Side-chain replacements in a minibinder against a carrier domain-containing protein

The target is a carrier domain-containing protein, possibly a single domain of it: MTPKPVRAAPPLKENGTPMPTRTREQLDLLLRTVVSDVIGTEPEELHGGTSLVEDFGIDSLELMEIGSRLESALGLRIQVGDLTAAETLGEAVDLLVTRLAEPR

The starting design is a 79-residue minibinder: SNGGSEEGKRFFREKFKGNPEVLPQMLKDVALIRLKKAGKLSKKEAKRIVNDVVEVYSEVFPEMREVFERVGKEVLAEQ

A model of the two together, with the target as the first chain:
């Protein structure tokens, strides 16, 4: 199994504007960056199996700040129930993938 | 749109304005989590941590400020 290129299939654009360029890997990186900024940790401490509650003791204000930043970055509305339903970061990424695939 | 806490407060208000009954327990949980993460604290430091949480909640739901201040005092009394 070889690593996949970071570049997505066409039509990937470097400027990151409204093209639907976000792969699961890009969403995972976005989520880890936002989470690490909010809780004050390094992104490499965060993995798909990481539980923000169990491993970092995240509180609900931190969750709401994360949700707010994700809504701003992705241009979509995130339900609080979705954020609390994800036990791990990988589950949270999967929820974002699902939400971005839905027509609005 | 602003980054940071203003957008977070709008997100918070939107998501909980229809269910304010859970807010006092949520505040208590946040305060206790933050006190536990901070470790050993003076009473002044603990009061600052708890009052910061109370202020965020009171800014988002000012109509419940008295309830939130009471919860904050109860948390501090348990410390």
């Amino acid at each position: 199994m070889t690593p996949k290129p970071v570049r997505a299939a066409p039509p990937l654009k470097e400027n990151g504007t409204p093209m639907p360029t976000r792969t699961r890997e890009q969403l995972d990186l976005l989520l880890r960056t936002v989470v690490s900024d909010v809780i004050g940790t390094e992104p490499e401490e965060l993995h798909g199996g990481t539980s923000l509650v169990e491993d970092f003791g995240i509180d609900s204000l931190e969750l709401m700040e994360i949700g707010s930043r994700l809504e701003s970055a992705l241009g979509l509305r995130i339900q609080v129930g979705d954020l609390t339903a994800a036990e791990t970061l990988g589950e949270a990424v999967d929820l974002l993938v699902t939400r971005l695939a839905e027509p609005r | 749109s602003n980054g940071g806490s203003e957008e977070g407060k709008r997100f918070f208000r939107e998501k909980f304005k229809g269910n304010p009954e859970v807010l006092p327990q949520m505040l208590k949980d946040v305060a206790l989590i933050r006190l536990k993460k901070a470790g050993k604290l003076s009473k002044k430091e603990a009061k600052r941590i708890v009052n910061d949480v109370v202020e965020v909640y009171s800014e988002v739901f000012p109509e419940m400020r008295e309830v939130f201040e009471r919860v904050g005092k109860e948390v501090l009394a348990e410390q």

The site centers on a helical stretch of the target where the nonpolar Leu61 and Met64 lie among acidic residues, including Asp59, Glu62, Glu65 and Glu71. The binder's first helix lays phenylalanines across Met64 and reaches target Val80. Its second helix forms salt bridges with Asp59 and Glu62, and its third rests against Leu61.

Every structure and every verdict on binding here is computed, not measured. Each round makes one replacement in the parent, meaning the best design so far.

1. Threonine goes in place of Glu7, a first-helix residue that only grazes target Ser68. In the modelled complex, the variant binds less favorably than the parent and is set aside. It has no reliably predicted placement on the target, so contacts cannot explain the loss.

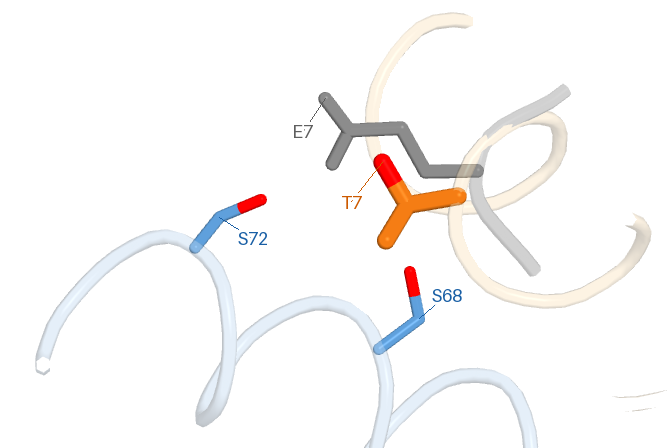
Threonine (orange) in place of binder Glu7 (gray), overlaid on the parent's pose, with target Ser68 and Ser72 (blue). Only one of the repeated predictions is pictured each time, with dashes for its possible hydrogen bonds; a bond that most other predictions lack is treated as absent in the text.

2. Serine goes in place of the same Glu7, at the fringe of target Ser68. The predicted effect is to weaken binding, and the parent stands. Again the pose is uncertain. Both serine and threonine favor a helix less than glutamate does, and both remove its charge, so either property may matter here.

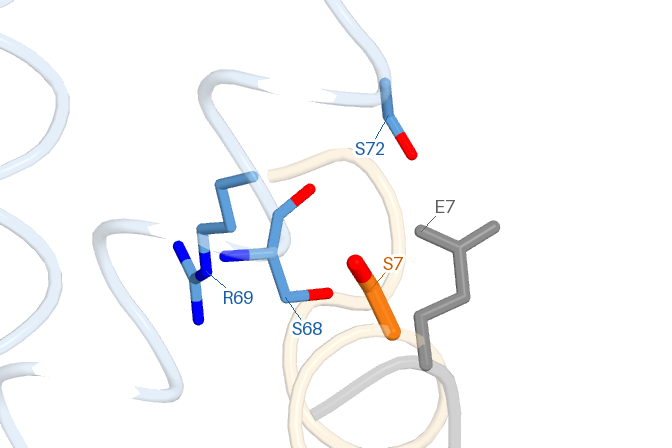
Serine in place of binder Glu7, overlaid on the parent's pose, with target Ser68, Arg69 and Ser72.

3. Threonine goes in place of Val30, which lies in the second helix against target Asp59 and Leu61. The computed interaction is greatly reinforced, and this variant becomes the parent. Thr30 keeps that packing and hydrogen-bonds to the backbone and side chain of target Ser60, which also gains a hydrogen bond from binder Tyr57. Threonine has nearly the shape of valine, so the likely benefit is a hydroxyl placed beside a polar partner with little change in fit.

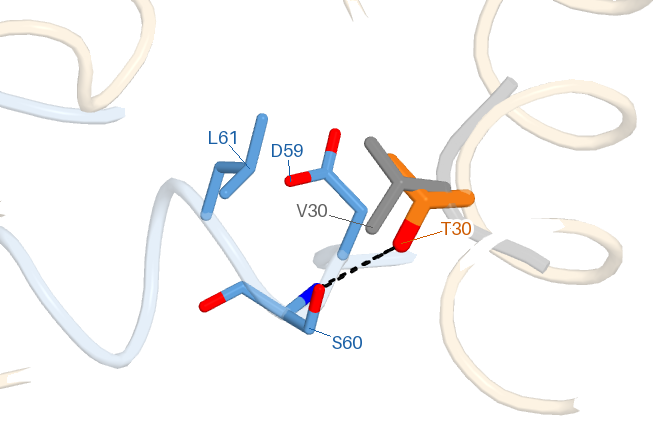
Threonine in place of binder Val30, with target Asp59, Ser60 and Leu61.

4. Asparagine goes in place of Gly8, where the first helix brushes target Met64, Glu65 and Ser68. With it, the binder is expected to bind much less tightly, so glycine stays. Asn8 lies against Glu65 and hydrogen-bonds to Ser68. These added contacts do not account for the loss, though a side chain here may keep the helix from settling close to the target.

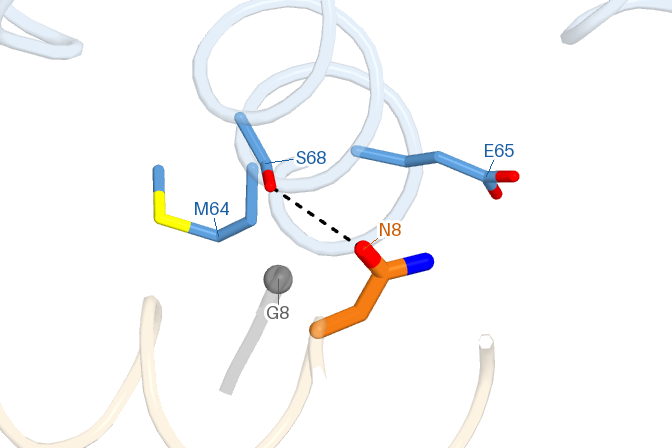
Asparagine in place of binder Gly8, with target Met64, Glu65 and Ser68.

5. Asparagine goes in place of Gly3, in the binder's N-terminal loop, which lightly touches target Leu61 and Glu65 at this point. The variant is modelled to bind far less favorably than the parent and is dropped. Asn3 finds no lasting partner, while binder Phe12 loses target Leu61 and binder Phe16 loses target Met64. The glycine may permit a loop shape that helps seat the first helix.

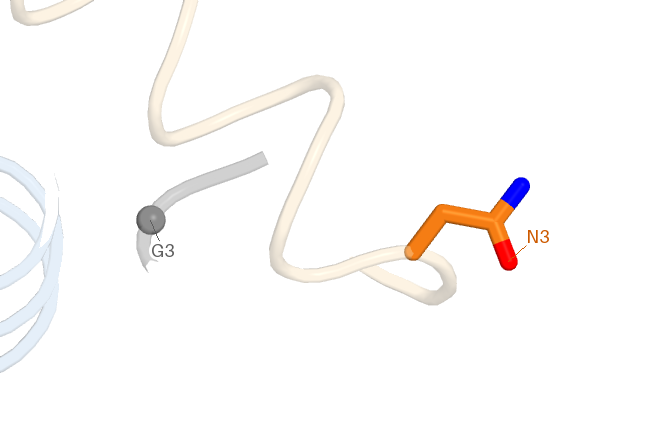
Asparagine in place of binder Gly3, with the parent overlaid on the new pose and no target residue near enough to draw.

6. Tryptophan goes in place of Phe12, whose ring projects from the first helix onto target Leu61 and Met64. This sharply weakens predicted binding, and the parent is kept. The variant cannot be placed on the target with confidence. The larger ring may fit poorly, but there are no dependable contacts to show it.

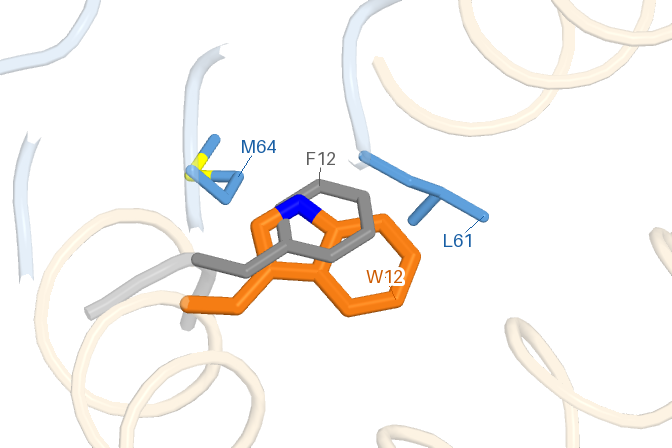
Tryptophan in place of binder Phe12, with target Leu61 and Met64.

7. Leucine goes in place of Phe11, a first-helix residue spread over target Met64, Gly67, Ser68, Glu71 and Val80. The modelled interaction is badly undermined, so phenylalanine remains. Leu11 merely skims Ser68 and Glu71. A glycine in a helix, like target Gly67, leaves a shallow hollow, which a flat ring probably fills better than a shorter, branched side chain.

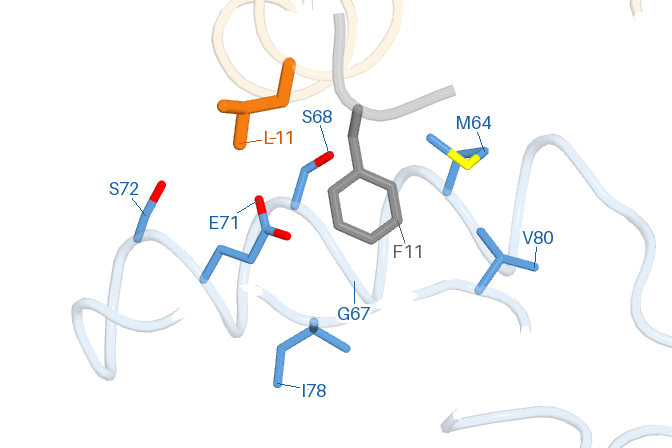
Leucine in place of binder Phe11, with target residues including Met64, Gly67, Ser68, Glu71 and Val80.

8. Aspartate goes in place of Asn2, a loop residue in faint contact with target Leu61. The binder is expected to hold much less tightly, and the replacement is not kept. Asp2 makes no persistent contact with the target. Since the two side chains are similar in size, repulsion between the new negative charge and this acidic site is a plausible cause.

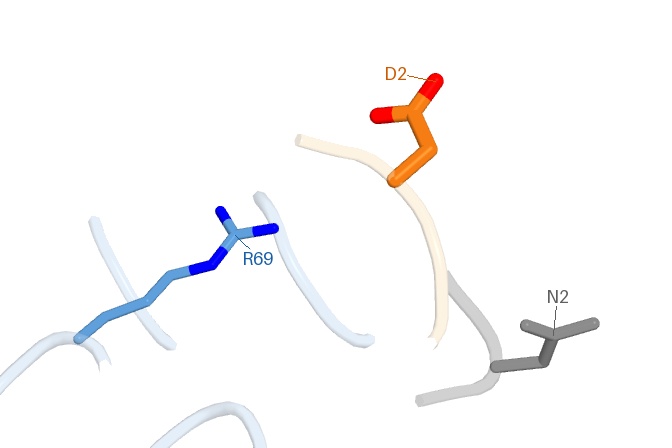
Aspartate in place of binder Asn2, with the parent overlaid on the new pose and target Arg69 drawn.

9. Tyrosine goes in place of Lys15 in the first helix. In the starting design this lysine pairs with target Glu71 and touches Val80, but in the parent it rests on target Gly81. The variant is computed to bind more favorably and becomes the parent. Tyr15 lies along target Gln79 and Val80 and hydrogen-bonds to the backbone of Val80 and Gly81. A rigid ring tipped with a hydroxyl seems to suit an edge offering both nonpolar surface and exposed backbone.

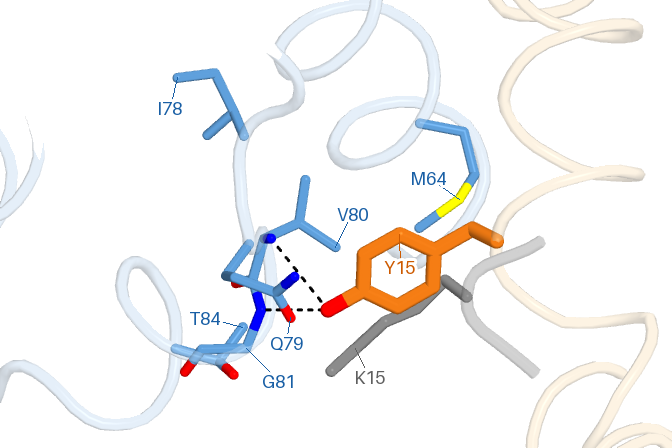
Tyrosine in place of binder Lys15, with target residues including Gln79, Val80 and Gly81.

10. Tyrosine goes in place of Ile33, which meets target Asp59 from the second helix. The effect on predicted binding is a severe weakening, and isoleucine stays. No trustworthy pose emerges. One possibility is that the long ring crowds the target loop around Asp59, where binder Arg34 and Lys37 make polar contacts.

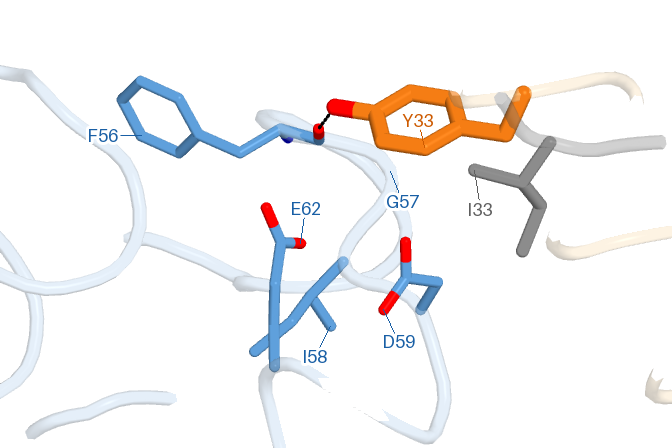
Tyrosine in place of binder Ile33, with target Phe56, Gly57, Ile58, Asp59 and Glu62.

11. Tyrosine goes in place of Val53, a third-helix residue that just reaches target Leu61. As a result, the computed interaction is heavily undermined, and the parent is unchanged. The binder's position is too uncertain for contacts to be read. Tyrosine may be too bulky for the space between the binder's helices and Leu61.

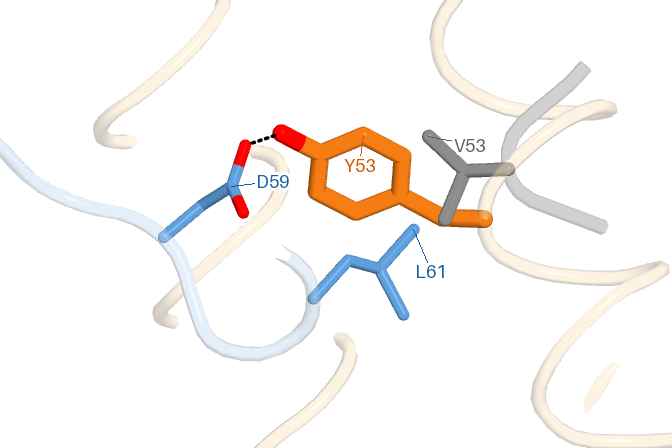
Tyrosine in place of binder Val53, with target Asp59 and Leu61.

12. Leucine goes in place of Gly4, a loop residue with no consistent hold on the target. With it, the binder is expected to bind more tightly, and the variant becomes the parent. Leu4 nestles against target Leu61, Met64 and Glu65. The backbone of binder Ser5 now hydrogen-bonds to Glu65, and binder Met26 meets target Ser60, although binder Thr30 and Tyr57 lose their hydrogen bonds to that serine. Covering more of the nonpolar patch and anchoring the loop apparently outweigh that cost.

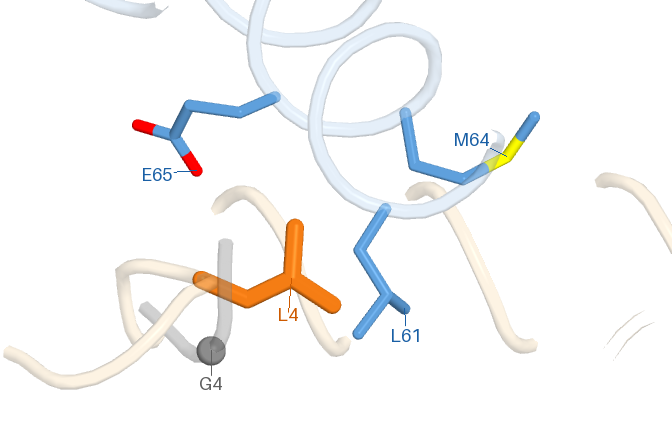
Leucine in place of binder Gly4, with target Leu61, Met64 and Glu65.

13. Phenylalanine goes in place of Leu4, now the loop's contact with target Leu61, Met64 and Glu65. In the modelled complex, the variant binds less favorably than the parent, so leucine is retained. Phe4 touches the same residues, which leaves the difference unexplained. Leucine may simply match the contour better.

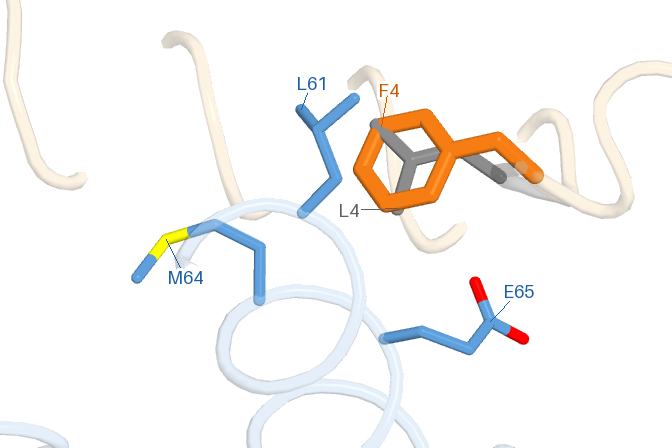
Phenylalanine in place of binder Leu4, with target Leu61, Met64 and Glu65.

14. Tryptophan again goes in place of Phe12, over target Leu61 and Met64, this time in a parent carrying Leu4 and Tyr15. It greatly weakens predicted binding and is set aside. Trp12 keeps both partners, but binder Tyr15 loses its hydrogen bond to the backbone of target Val80, and binder Met26 leaves target Ser60. The larger ring probably nudges the surrounding interface out of position.

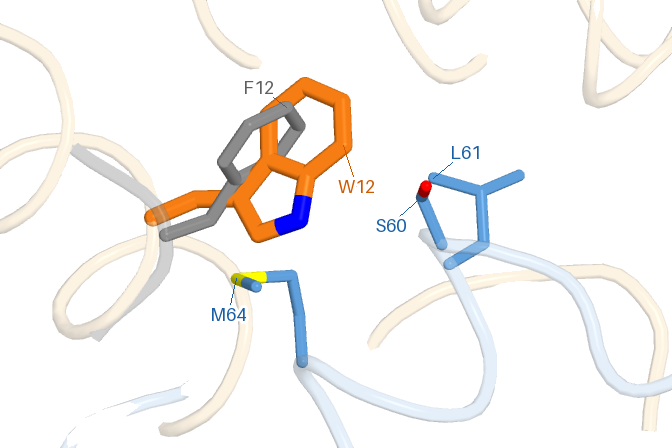
Tryptophan in place of binder Phe12, with target Ser60, Leu61 and Met64.

15. Histidine goes in place of Phe12, on the same target pair of Leu61 and Met64. The modelled interaction is strongly undermined, and the parent stands. His12 holds Met64 but not Leu61, and binder Met26 again parts from target Ser60. A smaller, polar ring likely covers this patch poorly. Together with the tryptophan variants, this suggests that both size and nonpolar character count here.

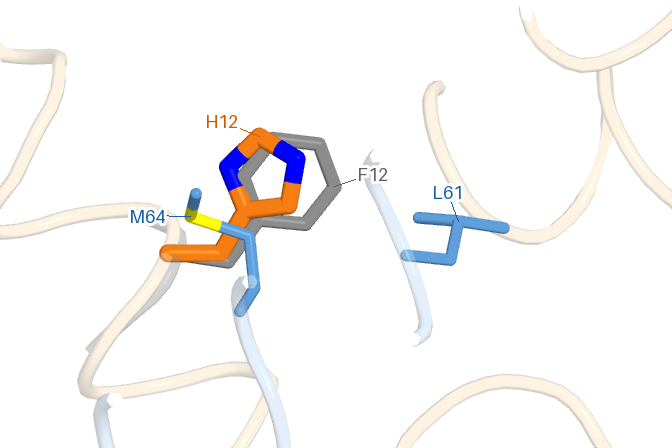
Histidine in place of binder Phe12, with target Leu61 and Met64.

16. Isoleucine goes in place of Leu4, which sits against target Leu61, Met64 and Glu65. The binder is expected to bind about as tightly, so the parent keeps leucine. Ile4 only brushes those residues, binder Met26 loses target Ser60, and binder Thr30 loses target Leu61. However, the hydrogen bonds from binder Thr30 and Tyr57 to Ser60 return, and they may offset the looser packing.

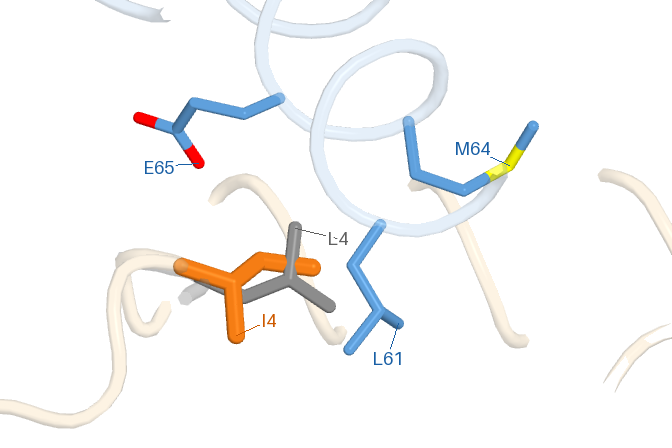
Isoleucine in place of binder Leu4, with target Leu61, Met64 and Glu65.

17. Tryptophan goes in place of Phe11, the first-helix ring covering target Met64, Gly67, Ser68, Glu71 and Val80. The variant is computed to bind far less favorably than the parent and is not adopted. Trp11 retains most of that packing and hydrogen-bonds to Glu71. Elsewhere, the backbone of binder Glu7 loses its hydrogen bond to target Ser68, and binder Met26 loses target Ser60. The extra bulk may shift the helix at a cost that the new bond cannot repay.

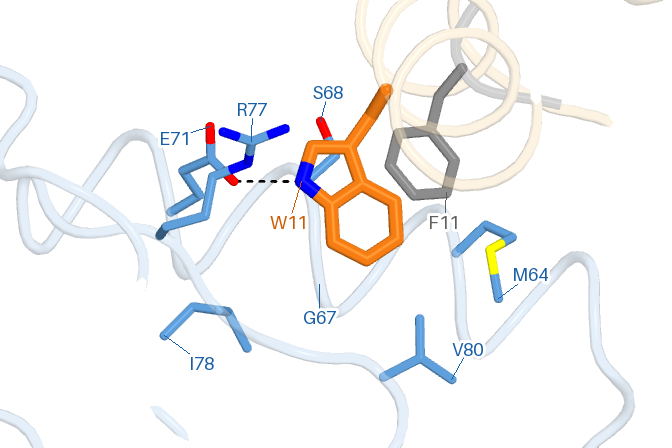
Tryptophan in place of binder Phe11, with target residues including Met64, Gly67, Ser68, Glu71 and Val80.

The best design is that of round 12, with leucine in place of Gly4, tyrosine in place of Lys15 and threonine in place of Val30. Its interface is modelled with confidence, and it is predicted to bind far better than the starting design.

Its sequence is: SNGLSEEGKRFFREYFKGNPEVLPQMLKDTALIRLKKAGKLSKKEAKRIVNDVVEVYSEVFPEMREVFERVGKEVLAEQ

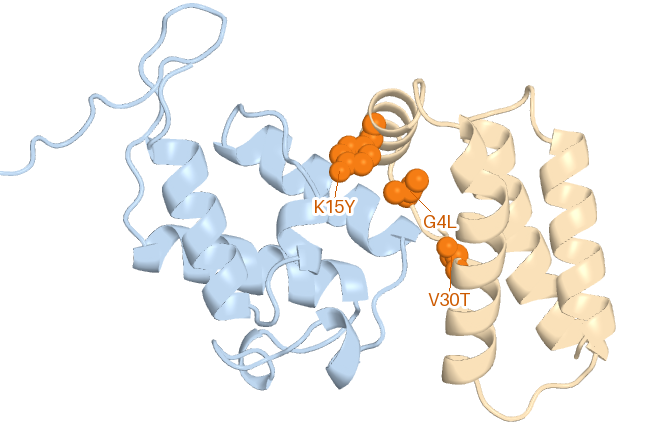
The whole final complex, with the target pale blue, the binder pale orange and the side chains that differ from the start as orange spheres.

The predictions favor a closely fitted nonpolar cover over target Leu61 and Met64. Binder Leu4 and Phe12 touch both, Phe11 and Phe16 add to the cover on Met64, and Thr30, Val56 and Tyr57 surround Leu61. Phenylalanine is preferred at binder positions 11 and 12 over both the larger and the smaller residues tried. Position 4 favors an aliphatic side chain, with leucine and isoleucine about equal.

Around that core, the predictions favor polar groups that fit the available space. Binder position 15 suits a tyrosine that reaches the backbone of target Val80 and Gly81. Position 30 suits threonine, although its hydrogen bonds to target Ser60 are absent from the final model. Binder Arg34 and Lys37 pair with target Asp59 and Glu62, and binder Ser5 hydrogen-bonds to target Glu65, but no round tests those positions.

The predictions argue against tyrosine at binder positions 33 and 53, asparagine in place of Gly3 or Gly8, aspartate at position 2, and serine or threonine in place of Glu7. An added hydrogen bond is not enough by itself, and seems to help only when the binder can still sit snugly over the target's nonpolar patch.